A phenylalanine in a loop of Immunity protein 74, a bacterial protein, is the focus of this binding site, where several hydrophobic side chains of a nanobody (VHH) gather around it.

Target sequence, which may be one domain of the protein: MKITGTSSYILIEVDNKVVKVQGELLVNGFAAYTDTMKNWEPPHEKEVIDSAMKQKIIQEALDYTKDFQFKIEFV

Starting nanobody: EVQLVESGGGLVQPGRSLTLSCAASGFPVSTLLMGWYRQAPGKQRELVAAIEGGIILYADSVKGRFTISRDNAKNSIYLQMNSLRPEDTALYYCAALDTTLGKQYWGQGTQVTVSS

This is the structural model for those sequences.
């Protein structure tokens, strides 16, 4: 899994698709605003991220970062 | 003993490039949240870039111009700074965060000055 971004958003790559999640940089992580997870980034922007896929992305990101110093808080 | 030693700073003209290096000892760079911070005179220290595993973050002001990287074999991190601007003038610090021990480690800093 690849997670990149800035102080205002992160890009989460799942199954060769990318979702942009807006949020805030924290001292040791990022607070990700889950209501901004609506569509995949191009070239998959026609695909909507439904509740089931949102939960899958969140769970995979939490699993990936479980032993990291950097923590993602989905709010 | 943990040590972080920065190098590669200097005086450069706007639009030019520099590469900063941070050599770490006392821990593997792959095990901590590593980052570059900067502090300009009269300003607070701010994050420039951070790296841990497959996670890479940049300050909004440097996105697209700066690239952080890690070389585990050399136990080092780097900051490639392209398209430098006078606003990038600052003392640049390498840092490592260990939340398990509740500790932050800082280098002494390397000065970057961007002026015509």
């Amino acid at each position: 899994m690849k997670i990149t971004g800035t102080s205002s958003y992160i890009l989460i790559e799942v199954d060769n698709k990318v979702v942009k999640v807006q949020g805030e940089l924290l001292v040791n992580g990022f607070a990700a605003y889950t209501d901004t997870m609506k569509n995949w980034e191009p070239p998959h922007e026609k695909e909507v991220i439904d509740s089931a896929m949102k939960q899958k992305i969140i769970q995979e990101a939490l699993d990936y970062t479980k032993d990291f110093q950097f923590k993602i808080e989905f709010v | 003993e943990v040590q972080l030693v920065e190098s590669g700073g200097g005086l450069v003209q706007p639009g030019r490039s520099l590469t900063l290096s941070c050599a770490a000892s006392g821990f593997p760079v792959s095990t901590l949240l590593m980052g570059w911070y900067r502090q300009a005179p009269g300003k607070q220290r701010e994050l420039v870039a951070a790296i841990e595993g497959g996670i890479i973050l940049y300050a909004d002001s440097v996105k697209g111009r700066f690239t952080i990287s890690r070389d585990n074999a050399k136990n080092s991190i780097y900051l490639q700074m392209n398209s430098l601007r006078p606003e990038d003038t600052a003392l640049y610090y390498c840092a490592a965060l260990d939340t398990t021990l509740g500790k932050q480690y800082w280098g002494q800093g390397t000065q970057v000055t961007v002026s015509s």

Residues are numbered sequentially along each chain, not by an antibody scheme. Every structure and every effect on binding described here is computed rather than measured.

That phenylalanine, target Phe70, meets binder Leu33 from CDR1 and Ile55 and Leu57 from CDR2. The CDR2 backbone hydrogen-bonds to the target backbone at Ile3, Gly5 and Ser7, as neighbouring strands do in a sheet, while CDR3 reaches target Asn28 and Gln69. All substitutions are in the binder, and each variant is made from and compared with the running best, initially the starting nanobody.

## Variant 1

Leu33→His in CDR1, with Glu52→Asn and Ile56→Thr in CDR2, gives a far poorer predicted binder. Previously, Leu33 lay against target Gln69 and Phe70, Glu52 hydrogen-bonded to their backbone, and Ile56 paired with the target strand. The new complex cannot be modelled reliably, so disruption around target Phe70 is only a plausible cause.

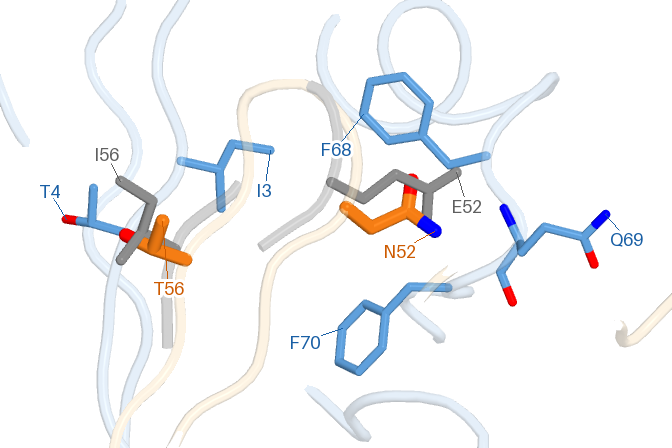
Glu52→Asn and Ile56→Thr are shown with old side chains in gray, new ones in orange, and target Ile3, Thr4, Gln69 and Phe70 in blue. Dashes in these pictures mark polar contacts in a single prediction; a bond that most other predictions lack is treated as absent in the text.

## Variant 2

With Glu52→Phe and Leu57→Phe in CDR2 and Thr99→Val in CDR3, computed binding goes down sharply. No dependable binding geometry emerges. The side chains of Glu52 and Thr99 both hydrogen-bonded to the target's Gln69 loop, which their nonpolar replacements cannot do.

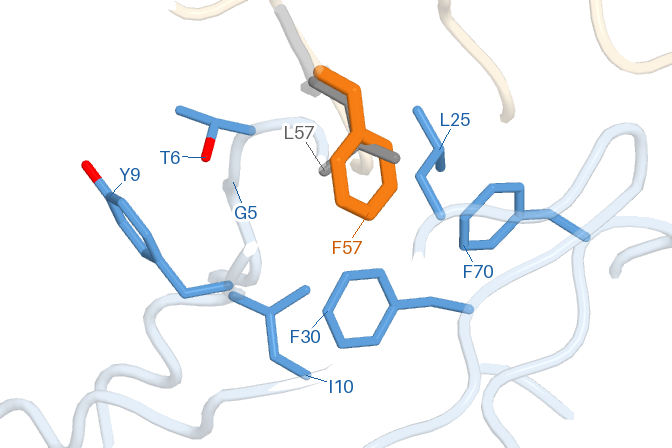
Leu57→Phe is shown with target Gly5, Leu25 and Phe70.

## Variant 3

The CDR2 pair Gly54→Tyr and Leu57→Phe lowers computed binding. Gly54 bonded through its backbone to target Ile3 and Tyr64, and Leu57 rested on target Gly5 and Phe70. Aromatic rings may crowd this close approach, although the variant's placement is too uncertain to tell.

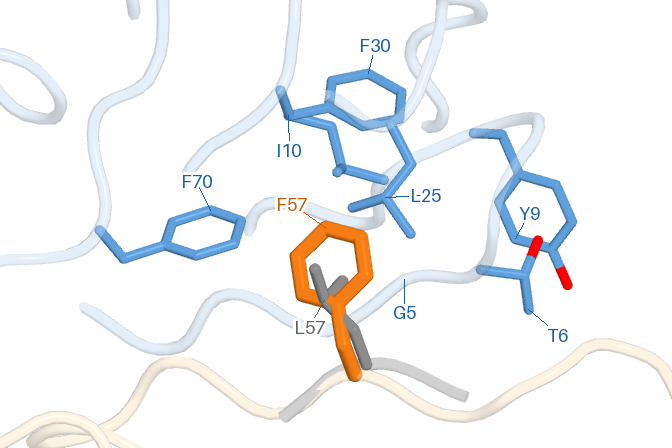
Leu57→Phe appears beside target Gly5, Ile10, Phe30 and Phe70.

## Variant 4

Tyr58→Phe in CDR2 and Asp98→Asn in CDR3 yield a better predicted binder, which becomes the running best. Residue 58, now without its hydroxyl, keeps its backbone bond to target Gly5 but loses that to Ser7. Residue 98 still only grazes target Gln69, with which binder Thr99 and Thr100 gain hydrogen bonds and Leu33 loses contact. This variant alone cannot separate the two substitutions.

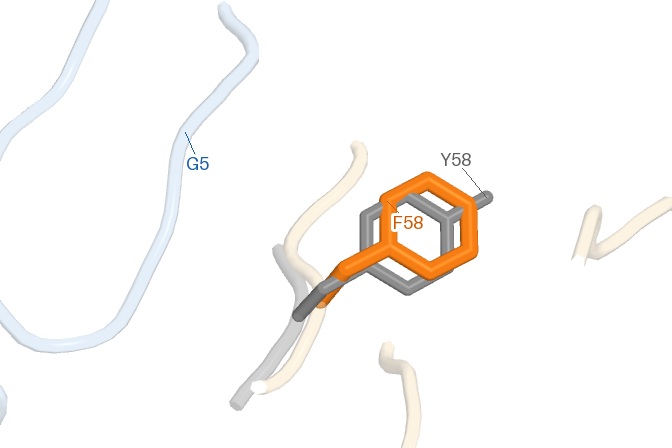
Tyr58→Phe is shown with target Gly5.

## Variant 5

Leu57→Ile, alone in CDR2, raises computed binding and is carried forward. Isoleucine retains the contacts with target Gly5 and Phe70 and adds Thr6 and Leu25, while binder Asp60 stops resting against target Thr6. Leucine and isoleucine are equal in size, so shape probably matters: branching nearer the backbone suits a strand and appears to fit this hydrophobic patch better.

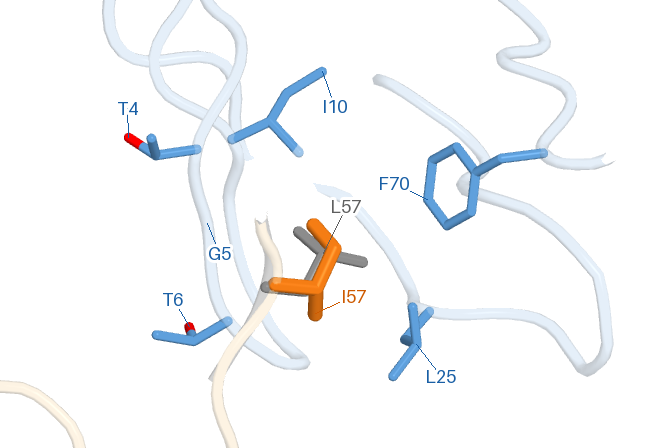
Leu57→Ile is drawn among target Gly5, Thr6, Leu25 and Phe70.

## Variant 6

Combining Gly54→Arg and Ile55→Phe in CDR2 with Leu97→Gln in CDR3 makes a much poorer predicted binder. Ile55 sat among target Ile3, Phe68 and Phe70, whereas Leu97 scarcely reached target Gln69. Extra bulk in CDR2 is therefore the likelier cause, but there is no trustworthy model of the complex to confirm it.

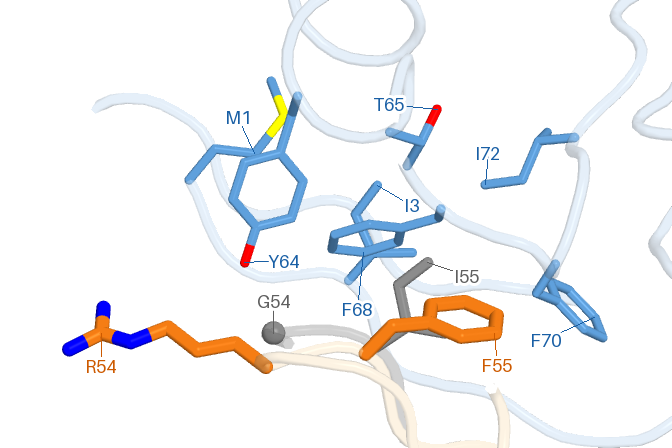
Ile55→Phe and Gly54→Arg are shown with target Ile3, Tyr64, Phe68 and Phe70.

## Variant 7

Leu33→Ile in CDR1 and Ile57→Leu in CDR2 send computed binding far down. Ile33 keeps target Phe70 and adds Gln69, but Leu57 gives up target Thr6 and Leu25. In the binder framework, Asp60 loses its hydrogen bond to target Ser7, and Lys63 its contact with target Thr6. This agrees with a preference for isoleucine at 57, though residue 33 may share the cost.

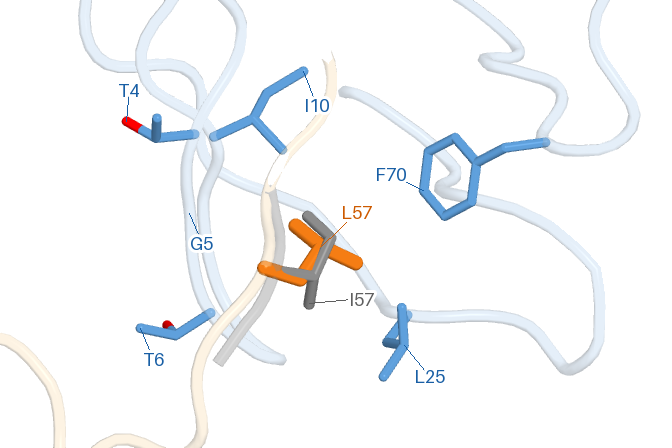
Ile57→Leu appears with target Gly5, Thr6, Leu25 and Phe70.

## Variant 8

Three CDR2 substitutions, Ile55→Phe, Ile57→Phe and Phe58→Ala, produce a far poorer predicted binder. Both isoleucines touched target Phe70, and the backbone of Phe58 bonded to target Gly5. The variant has no well-defined position on the target, perhaps because the new rings obstruct strand pairing.

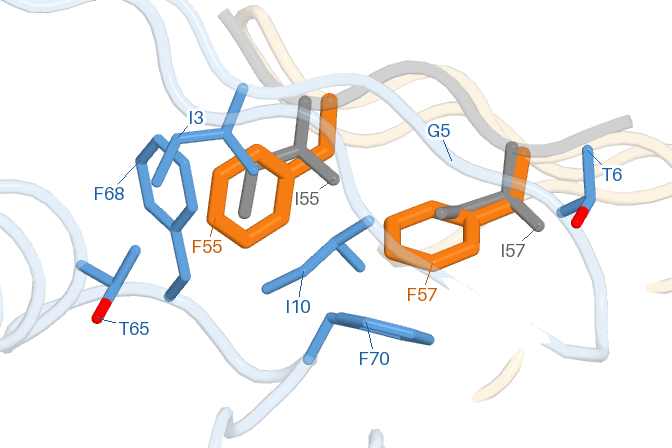
Ile57→Phe and Ile55→Phe are drawn with target Ile3, Gly5, Phe68 and Phe70.

## Variant 9

Asn98→Asp in CDR3 leaves computed binding about the same, and the running best keeps Asn98. Either residue only brushes target Gln69. The hydrogen bonds that binder Thr99 and Thr100 gained in variant 4 disappear, while Leu97 gains contact with target Asn28. By inference, the earlier improvement owes more to Tyr58→Phe, for reasons the contacts do not reveal.

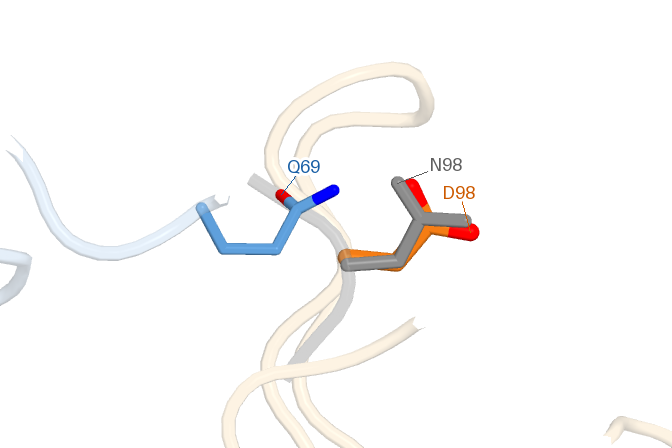
Asn98→Asp is shown beside target Gln69.

## Variant 10

With Pro28→Ala in CDR1, Ile56→Thr in CDR2 and Lys103→Arg in CDR3, computed binding goes up, and all three enter the running best. Binder residues 28 and 103 have no stable target contact before or after. Thr56 preserves the backbone bonds to target Ile3 and Gly5 and adds a hydrogen bond to Thr4. Binder Phe58 also settles against target Thr4, while Ile57 loses target Thr6. A polar neighbour may suit target Thr4, but no substitution is isolated here.

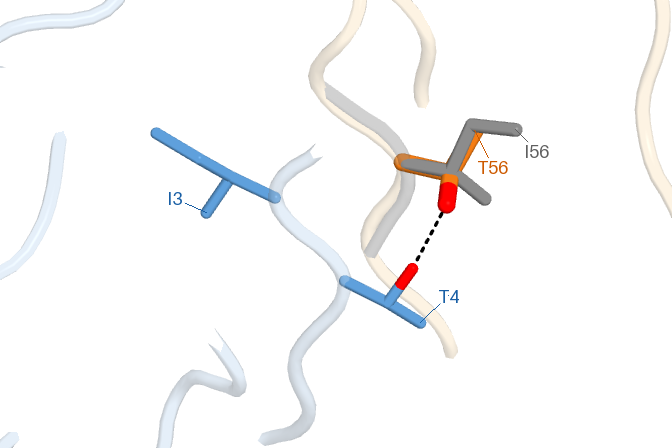
Ile56→Thr is shown with target Ile3 and Thr4.

## Variant 11

Ile57→Phe and Phe58→Leu in CDR2, with Thr99→Val in CDR3, give a much poorer predicted binder. Phe57 touches more of the target than isoleucine did, adding Thr6, Ile10 and Phe30. However, binder residues 56 and 58 lose their interactions with target Thr4, and Val99 cannot make threonine's side-chain hydrogen bonds to target Gln69. These losses, or strain from the larger ring, may outweigh the broader contact.

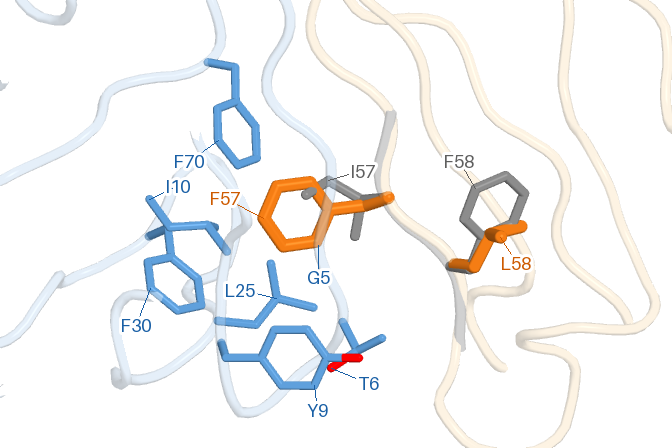
Ile57→Phe and Phe58→Leu appear with target Gly5, Ile10, Leu25, Phe30 and Phe70.

## Variant 12

Ile55→Gln and Ile57→Phe, both in CDR2, cut computed binding steeply. The isoleucines together covered target Ile3, Gly5, Leu25, Phe68 and Phe70, and their replacements cannot be placed with confidence. Burying a polar amide in such nonpolar surroundings is probably costly.

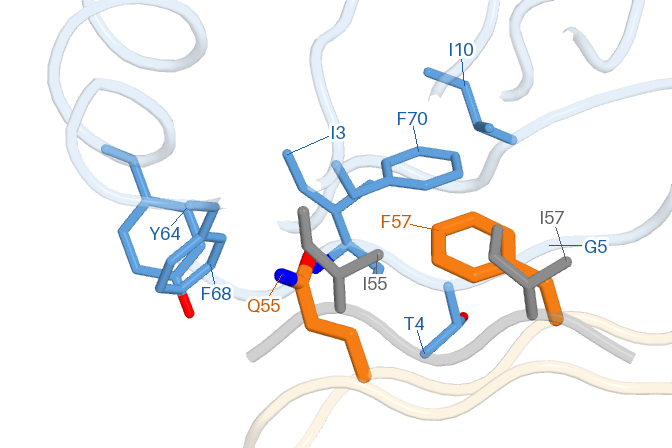
Ile57→Phe and Ile55→Gln are shown with target Ile3, Gly5, Phe68 and Phe70.

## Variant 13

After Thr56→Asn in CDR2, computed binding is essentially unchanged, so Thr56 stays. Asparagine maintains the backbone bonds to target Ile3 and Gly5 but lacks the hydrogen bond to Thr4. That bond thus seems dispensable and is unlikely to explain variant 10 by itself.

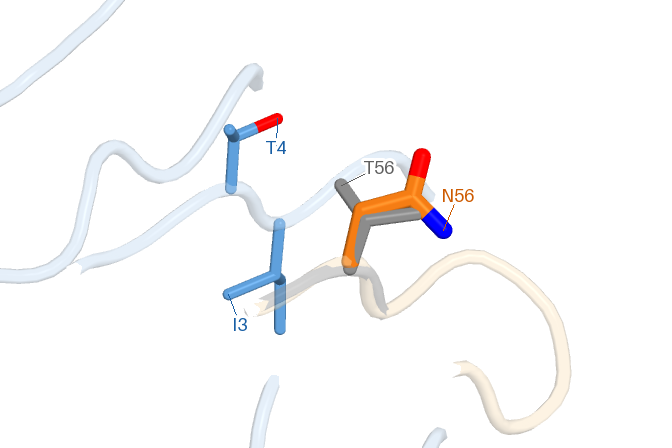
Thr56→Asn is drawn beside target Ile3 and Thr4.

## Variant 14

Gly53→Gln with Ile57→Val in CDR2 makes a poorer predicted binder. Gln53 leans on target Phe68, which glycine hardly reached. Val57 keeps target Leu25 and Phe70 but loses Gly5. Valine branches like isoleucine but is a carbon shorter, so it may underfill the site; replacing the flexible glycine could also contribute.

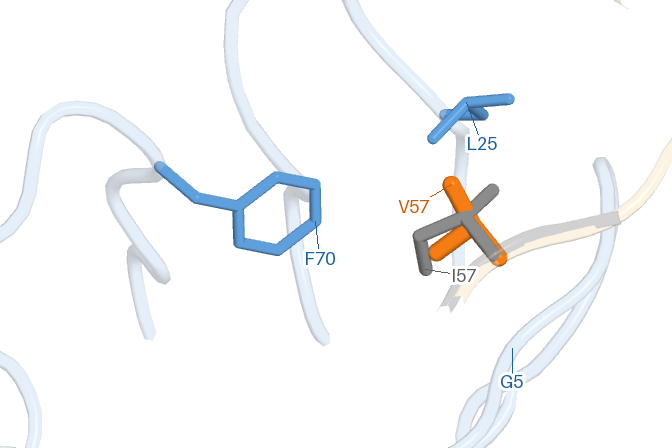
Ile57→Val is shown with target Gly5, Leu25 and Phe70.

## Variant 15

With Glu52→Ile and Gly53→Asn in CDR2 and Thr99→Ile in CDR3, computed binding falls a long way. The arrangement of the complex is unresolved. Gly53 made little contact, but Glu52 and Thr99 hydrogen-bonded to the target's Gln69 loop through their side chains, and removing those polar groups is a likely cost, as in variant 2.

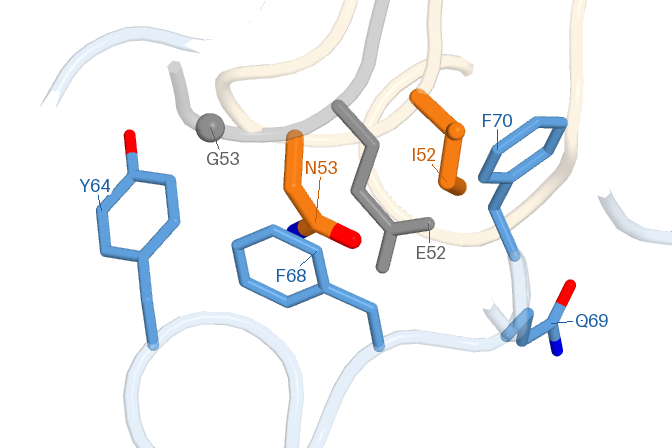
Glu52→Ile and Gly53→Asn appear with target Tyr64, Phe68, Gln69 and Phe70.

## Variant 16

Ile55→Phe together with Ile57→Phe in CDR2 yields a far poorer predicted binder. No reliable model replaces the isoleucines' contacts around target Phe70. Because binder Phe58 is retained, unlike in variant 8, the two new rings suffice for a large loss, presumably through crowding.

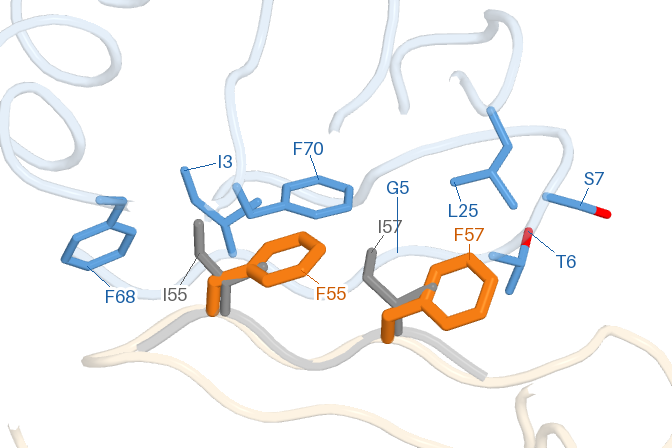
Ile55→Phe and Ile57→Phe are shown with target Ile3, Leu25, Phe68 and Phe70.

## Variant 17

The CDR2 substitutions Gly54→His and Phe58→Arg lower computed binding greatly. Both positions keep their backbone hydrogen bonds, His54 adds packing against target Tyr64, and binder Ile57 regains target Thr6. Binder residues 56 and 58, however, lose their interactions with target Thr4, and Lys63 leaves target Thr6. As in variant 11, removing the Phe58 ring may loosen this stretch, although histidine could also strain a backbone shape suited to glycine.

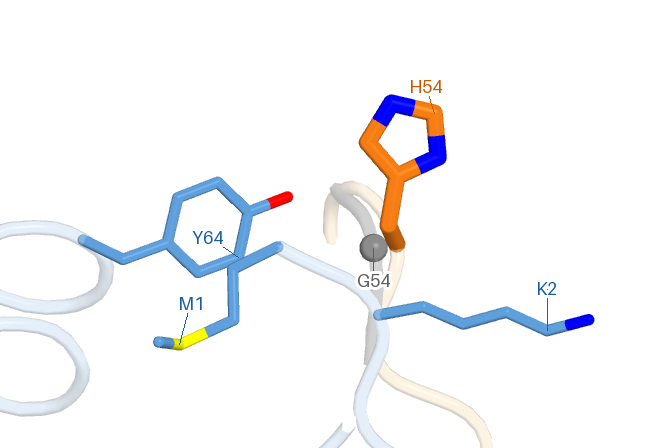
Gly54→His is drawn with target Met1, Lys2 and Tyr64.

## Variant 18

Leu32→Phe and Leu33→Val in CDR1, with Ile55→Gln in CDR2, make a much poorer predicted binder. Leu32 lay against target Gln69, while Leu33 and Ile55 both met target Phe70. The new contacts are uncertain, but a shorter residue at 33 and a polar one at 55 plausibly weaken the hydrophobic cover over that ring.

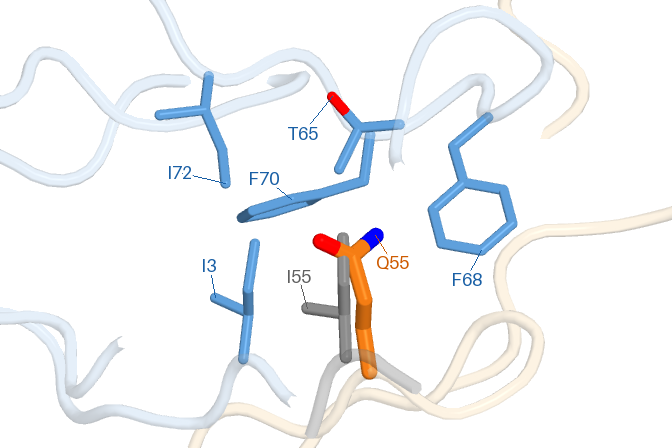
Ile55→Gln is shown with target Ile3, Phe68 and Phe70.

## The final design

The best design overall is variant 10: EVQLVESGGGLVQPGRSLTLSCAASGFAVSTLLMGWYRQAPGKQRELVAAIEGGITIFADSVKGRFTISRDNAKNSIYLQMNSLRPEDTALYYCAALNTTLGRQYWGQGTQVTVSS

It carries Pro28→Ala, Ile56→Thr, Leu57→Ile, Tyr58→Phe, Asp98→Asn and Lys103→Arg. It is a far better predicted binder than the starting nanobody, and its interface is modelled with confidence.

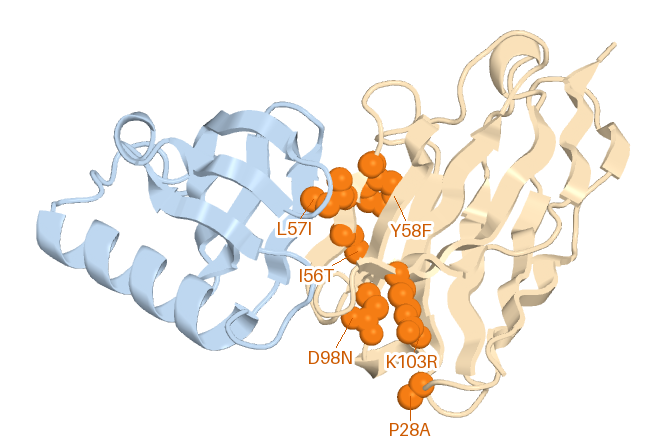
The whole final complex is shown with the target in pale blue, the binder in pale orange, and side chains that differ from the start as orange spheres.

## What the target wants

The predictions favor a CDR2 that pairs with target Ile3 and Gly5 through the backbone of binder residues 54, 56 and 58, with medium-sized aliphatic side chains at 33, 55 and 57 surrounding target Phe70. The clearest preference is at binder position 57, where isoleucine outperforms leucine in a direct comparison. Position 56 accepts threonine or asparagine about equally, and phenylalanine appears preferred at 58, beside target Thr4.

Around this core, the predictions favor keeping polar partners for the target's Gln69 loop, namely binder Glu52 and Thr99, while position 98 accepts asparagine or aspartate. Framework Asp60 and Lys63 also meet the target, at Thr6, but are never varied.

The features to avoid are inferred from combined substitutions, so each is individually less certain. The predictions disfavor aromatic rings at binder positions 55 and 57, a polar residue at 55, bulky replacements for Gly54, loss of the ring at 58, and nonpolar side chains at 52 and 99.